# Redesigning a minibinder against a DUF551 domain-containing protein

The target is a DUF551 domain-containing protein.

Target sequence: MRLTEKKDSGHWCLRDVPWSDLKPGVVLTEKVWEKLYGALWKLKDYEDTGLSPEEVESVNDFEKSQTYRAIAELQEEREKHRWIPVTERFPEPGDYVLLSFPDFSVPAIGRYDEDEEGGAFFIGDETESLVSQYMFVNAWMPLPKPYRAEMEEN

Starting binder: MKMSKKDKEKEKKRELLKDLFVMVGGSYEASLAEYFKLIEKAEESGLFSEEEIEEIKERFAEIFEAEQELMQYLLNLIKEAE

Predicted complex (target, then binder):
């Protein structure tokens, strides 16, 4: 919790303490003294770290950078391996993809393709649409890259 | 050799349900494909406010969800008629 605040006058002061209560020559109330002592304790704790404000900012920036980097890498990996609802977008026509069905637990390799009459989803190289076979696709996923024994990096 | 009256009625019901499913499924996939093309054009045109685009998308999502639910319901009826 921050113990200081910038007043409308532009001066930095203790939170919830009027600037007039901290001028030279003013006698402090017990309540104002307690807030001041709390601020001194917090300053002592910061000084005990042995770090300057610039050094603290550098550590914080590094930690944030590492966290953002890890999050970005995780998100990229999850995007490569997520189901894409057909209501979000279709796969490119002719591309082979993994197909999901709402009431069948086994996915299938298939494609979306278009002709003069419109588009449809198909299993593999079959020419009869999935809808014609009383199935429909609710989601799809890009196929993983082929296995390559010489190069396996996660 | 010949199907009973009840068997013929059951088979006719199954065939009608299958025809309904194919009609809904074909229409759903075709309209969704065309929707993707048109909504992208609308976004790129600059003729629509962000609020208008979002409202159109929300209303289409309701329609597509209802079509999915109908397709699933028809599939359930087809399986029950077997």
């Amino acid at each position: 919790m921050r113990l200081t605040e910038k007043k409308d006058s532009g001066h930095w002061c203790l939170r919830d303490v009027p600037w007039s209560d901290l001028k030279p020559g003013v006698v402090l109330t017990e309540k104002v003294w307690e807030k001041l002592y709390g601020a001194l304790w917090k300053l002592k704790d910061y000084e005990d770290t042995g770090l300057s404000p610039e050094e603290v900012e550098s550590v914080n920036d590094f930690e944030k950078s590492q966290t953002y980097r890890a999050i970005a890498e995780l998100q990229e990996e999850r995007e490569k391996h997520r189901w894409i609802p057909v209501t979000e977008r279709f796969p490119e026509p002719g591309d082979y993809v993994l197909l999901s069905f709402p009431d069948f637990s086994v996915p299938a390799i298939g494609r979306y393709d278009e002709d003069e009459e419109g588009g449809a989803f198909f299993i593999g190289d079959e020419t009869e649409s999935l809808v014609s076979q009383y199935m429909f696709v609710n989601a799809w996923m890009p196929l993983p890259k082929p296995y390559r024994a010489e190069m396996e990096e996660n | 050799m010949k199907m009973s009256k009840k068997d013929k009625e059951k088979e006719k019901k199954r065939e009608l349900l299958k025809d309904l499913f194919v009609m809904v499924g074909g229409s759903y996939e075709a309209s969704l494909a065309e929707y993707f093309k048109l909504i992208e054009k609308a976004e790129e045109s600059g003729l629509f406010s962000e609020e208008e685009i979002e409202e159109i998308k929300e209303r289409f999502a309701e329609i597509f969800e209802a079509e999915q639910e109908l397709m699933q319901y028809l599939l359930n009826l087809i399986k029950e008629a077997e």

All structures and effects on binding described here are a computer model's estimates, presumably sensible but never measured.

## Trial 1: F36H

Changing the binder's F36 to histidine is predicted to be helpful. In helix 1, the phenylalanine lies against a target loop formed by T87, E88, R89 and F90. Histidine keeps these contacts and adds a hydrogen bond to the backbone of target V86, so a flat ring with polar atoms seems to suit this loop.

Other shifts may contribute. Binder Y28 now meets target F136 and hydrogen-bonds to the V137 backbone, and binder F64 reaches target T87, although binder K79 loses its salt bridge to target D103. F36H is carried forward in the running best.

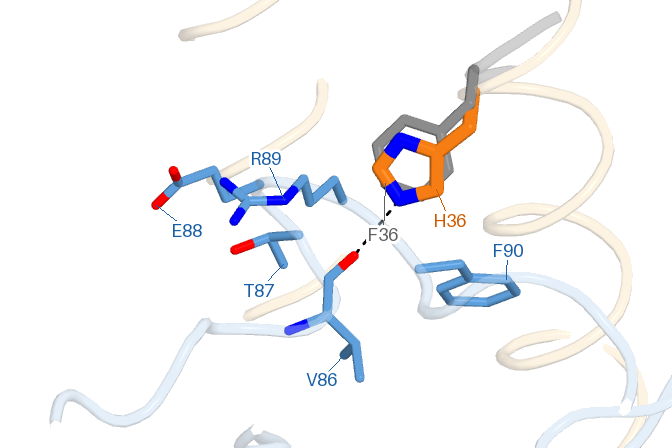
F36H beside target V86, T87, E88, R89 and F90, with the old side chain in gray, the new one in orange and target residues in blue. Here and below, any dashes link polar atoms that lie close in one sampled model; the description keeps to bonds found in a majority of the models.

## Trial 2: K18Q

K18Q, in binder helix 1, is predicted to be harmless but brings no gain. Lysine and glutamine both rest against target Y134, which suggests that this contact does not need a positive charge. The running best keeps K18.

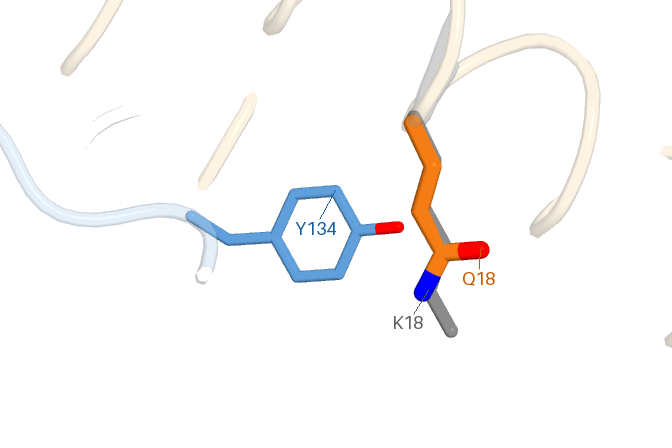
K18Q next to target Y134.

## Trial 3: Q68M

In binder helix 2, Q68M is predicted to be tolerated. Methionine lies against target F136 just as glutamine does, and binder Q72 also settles against that ring. A more hydrophobic side chain of similar length offers no evident advantage, so the change is set aside.

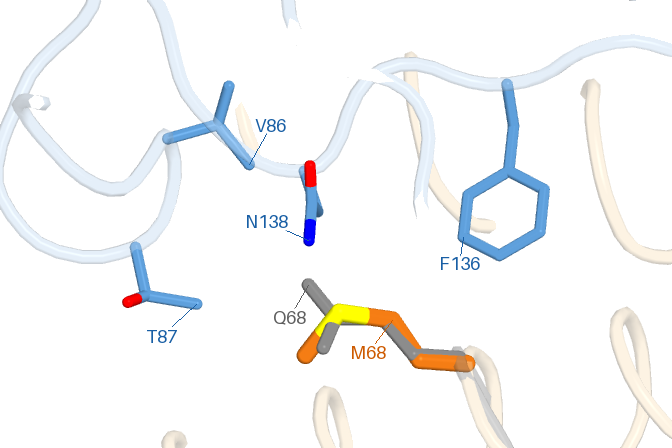
Q68M among target V86, T87, F136 and N138.

## Trial 4: A61V

The helix 2 change A61V is predicted to be advantageous. Alanine has no consistent contact with the target, and the larger valine only grazes target T87. Elsewhere, binder E29 gains a hydrogen bond to the backbone of target F121, and the salt bridge from binder K79 to target D103 returns. The benefit may therefore be indirect, perhaps through a small adjustment in how the helices sit. V61 joins H36 in the running best.

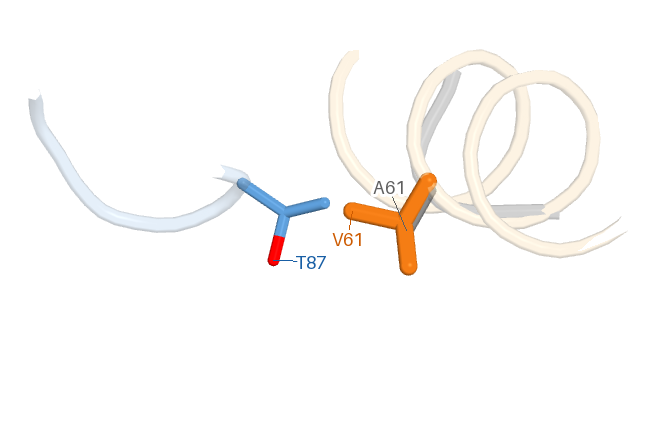
A61V near target T87.

## Trial 5: H36N

Replacing binder H36 with asparagine is predicted to be very damaging. The hydrogen bond to the backbone of target V86 disappears, and close contact with the loop gives way to glancing contact with V86, E88, R89 and F90. Binder E29 also loses its hold on target F121. Asparagine is polar, but it probably lacks the reach and flat surface that let histidine fill this site. H36 stays.

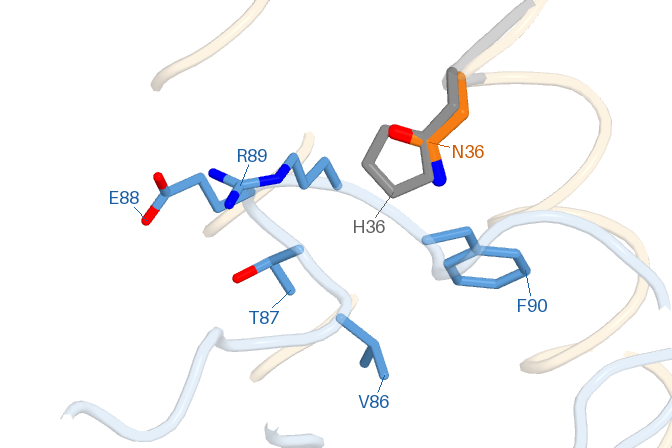
H36N with the target loop from V86 to F90.

## Trial 6: K18Q

Tried again, now alongside V61, K18Q is predicted to be neutral. Glutamine preserves the contact with target Y134, and binder Q72 gains one with target P102 without apparent benefit. The running best is unchanged.

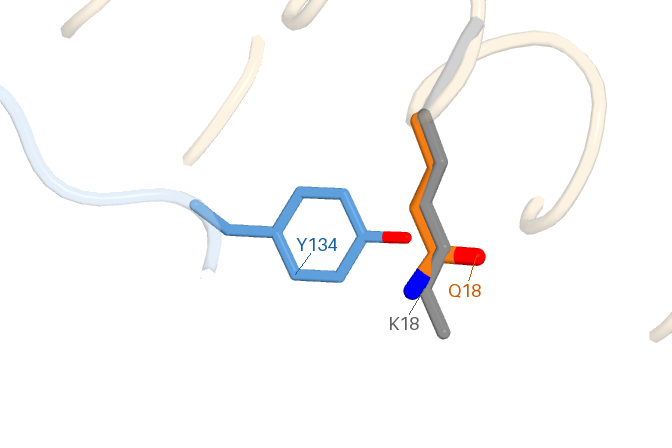
K18Q and the side chain of target Y134.

## Trial 7: A33R

A33R, in binder helix 1, is predicted to be tolerated. Alanine brushes target F90 and Y112, whereas arginine extends to target G118. Binder Q72 gains contact with target P102, but binder K37 loses its salt bridge to target E114, and binder E29 loses its contact with target A120 and its hydrogen bond to F121. The gains and losses may offset each other, and A33 is retained.

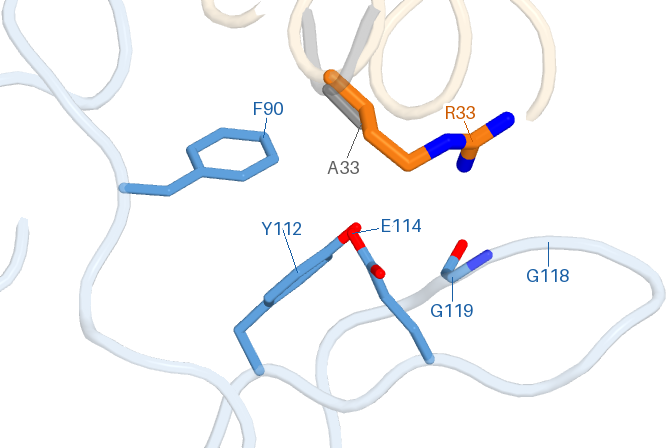
A33R with target F90, Y112, E114, G118 and G119.

## Trial 8: H36Y

Tyrosine in place of binder H36 is predicted to be harmful. Where histidine hydrogen-bonds to the backbone of target V86, tyrosine bonds to the backbones of V86, T87, E88 and R89, and it still lies against E88, R89 and F90. However, neither it nor binder L32 now fits closely against target T87, although binder V61 does.

The longer side chain may disturb the fit around T87. Extra hydrogen bonds also need not pay, since polar groups must give up water to form them. The running best keeps histidine.

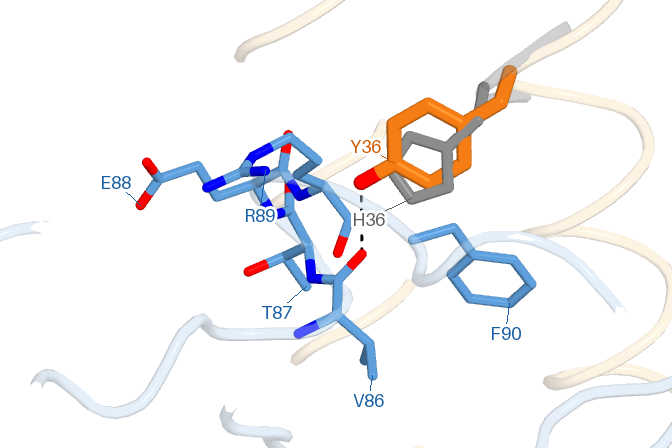
H36Y alongside target V86, T87, E88, R89 and F90.

## Trial 9: Q72F

The helix 2 change Q72F is predicted to be harmless. Glutamine only skims target P102, D103 and F136, while phenylalanine makes fuller contact with P102 and D103. An aromatic ring can pair well with proline but is a poor partner for a charged aspartate, which may explain the lack of gain. The change is not kept.

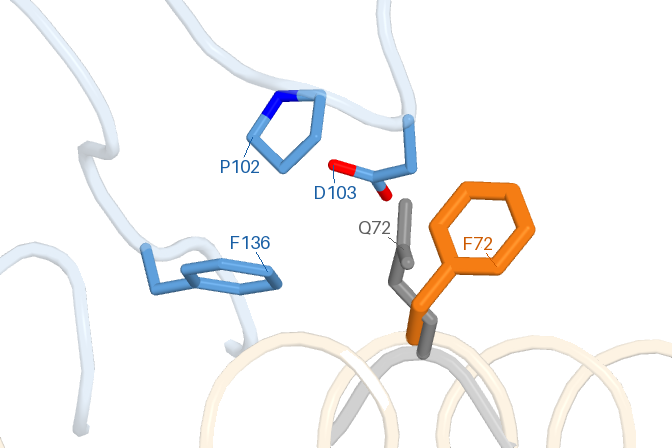
Q72F near target P102, D103 and F136.

## Trial 10: Y35M

Y35M, in binder helix 1, is predicted to be damaging. Both side chains make only slight contact with target T87, so the direct contacts do not explain the result. Binder E29 loses its hydrogen bond to the backbone of target F121, which could mean that the tyrosine helps position the helix. Y35 remains.

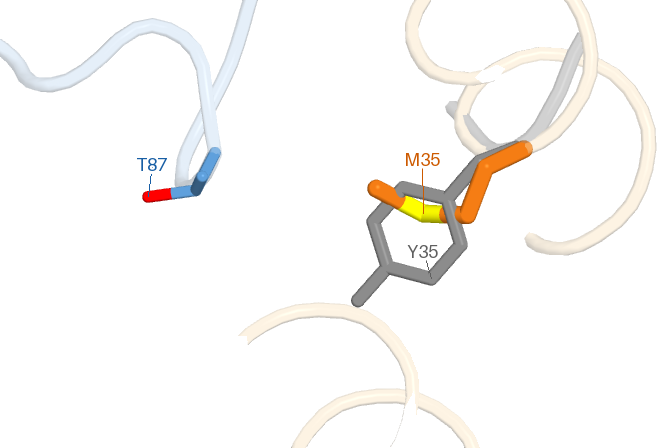
Y35M beside target T87.

## Trial 11: A33W

Tryptophan in place of binder A33 is predicted to be tolerated. It trades alanine's light contact with target F90 and Y112 for a hydrogen bond to E114 and contact with E114, E116, E117 and G118. Meanwhile, binder K37 and K79 lose their salt bridges to target E114 and D103, and binder E29 no longer lies against target F121. As with arginine, added bulk seems to exchange old interactions for new ones, and the running best keeps alanine.

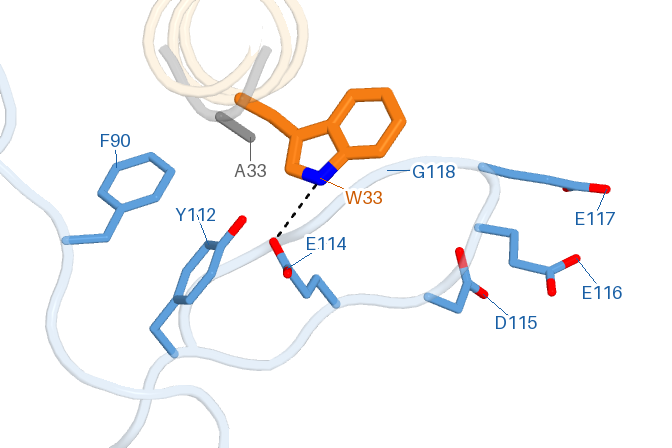
A33W with target F90, Y112 and the stretch from E114 to G118.

## Trial 12: K18D

The binder change K18D is predicted to be harmful. Aspartate keeps the contact with target Y134 and even adds a hydrogen bond to it, but binder V22 loses contact with that tyrosine, and the salt bridge from binder K79 to target D103 breaks. Because glutamine is tolerated here, losing the positive charge is unlikely to be the cause. Aspartate's shortness or negative charge is a more plausible one. K18 stays.

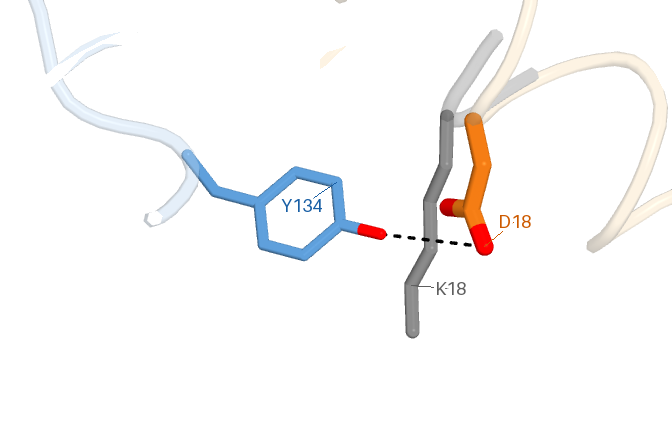
K18D next to target Y134.

## Trial 13: G26I

In binder helix 1, G26I is predicted to be harmless. Glycine and isoleucine alike only graze target V131, so the added hydrophobic bulk apparently finds little to cover. The running best is unchanged.

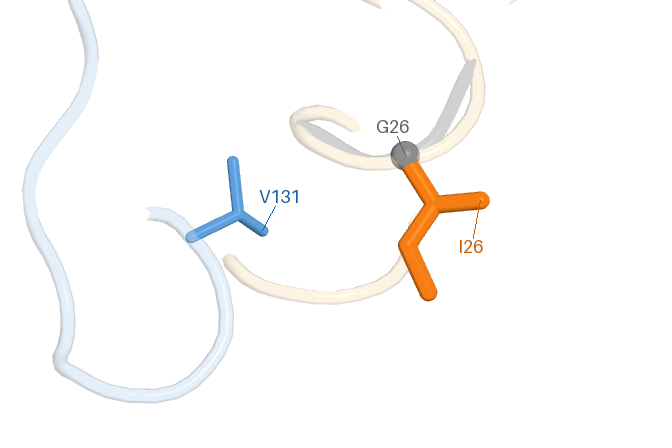
G26I near target V131.

## Trial 14: Y28D

Changing binder Y28 to aspartate is predicted to be damaging. This helix 1 tyrosine rests against target F136 and hydrogen-bonds to the backbone of V137, whereas aspartate makes no lasting contact with the target. The neighbouring binder residue E29 also loses its interactions with target A120 and F121. A short, charged side chain probably can neither reach the backbone nor cover the phenylalanine, and Y28 is retained.

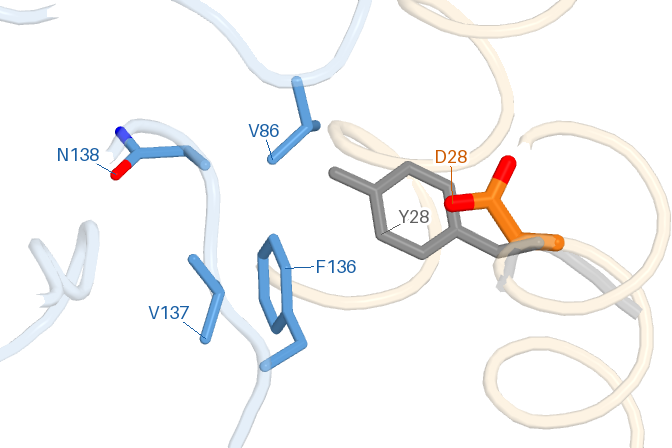
Y28D among target V86, F136, V137 and N138.

## Trial 15: L32E

L32E, also in helix 1, is predicted to be harmful. Like leucine, glutamate contacts target V86, T87 and F90, and it adds a hydrogen bond to the T87 backbone. However, binder Y28 loses its interactions with target F136 and V137, and binder E29 loses contact with target A120. Placing a charge among largely nonpolar side chains likely costs more than the hydrogen bond returns. The change is dropped.

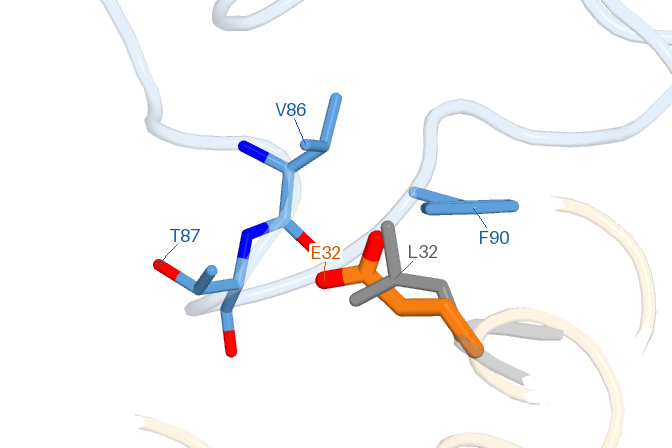
L32E with target V86, T87 and F90.

## Trial 16: L75Q

The helix 2 change L75Q is predicted to be helpful. Leucine lies against target D103, Y134 and F136. Glutamine stays against D103 and F136 while hydrogen-bonding to D103 and to the backbone of Y134, so its amide seems to satisfy polar groups that leucine can only cover.

Binder Q72 also gains contact with target P102. The design improves even though binder E29 loses its hydrogen bond to target F121 and binder K79 loses its salt bridge to target D103. Q75 enters the running best.

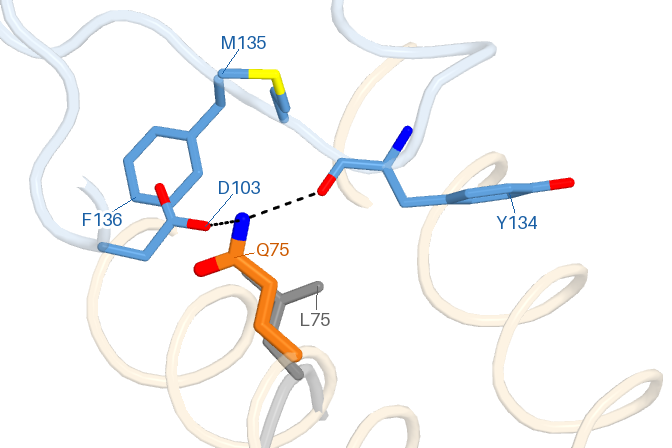
L75Q beside target D103, Y134, M135 and F136.

## The final design

The best design overall carries F36H, A61V and L75Q. It is predicted to be far better than the starting binder, and its interface is modelled with confidence.

Final sequence: MKMSKKDKEKEKKRELLKDLFVMVGGSYEASLAEYHKLIEKAEESGLFSEEEIEEIKERFVEIFEAEQELMQYLQNLIKEAE

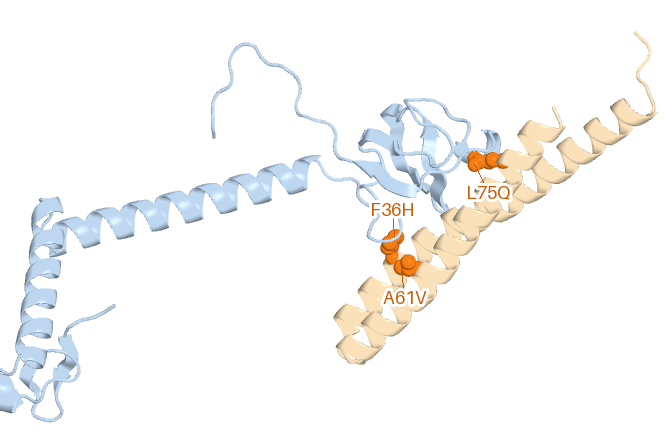
The whole final complex, with the target in pale blue, the binder in pale orange and the side chains changed by F36H, A61V and L75Q as orange spheres.

## What this target wants from a binder

At the target loop from V86 to F90, the predictions favor leucine at binder position 32 and histidine at 36, whose compact ring combines close contact with a backbone hydrogen bond. Phenylalanine, tyrosine and especially asparagine fare worse at 36. Binder F64 adds contact with target T87, while V61 and Y35 are favored despite meeting it only lightly.

Around target Y134 to V137, the modelled interface rests on binder F21, V22, Y28, Q68 and M71, of which Y28 supplies both aromatic contact and a backbone hydrogen bond. The predictions also favor a long side chain such as lysine or glutamine at binder position 18, and glutamine at 75 to link target D103 and Y134.

They disfavor the acidic changes K18D, Y28D and L32E, and show no gain from extra bulk at binder positions 26, 33 and 72. New hydrogen bonds appear to help when the surrounding fit is preserved, and not when nearby hydrophobic contacts are given up.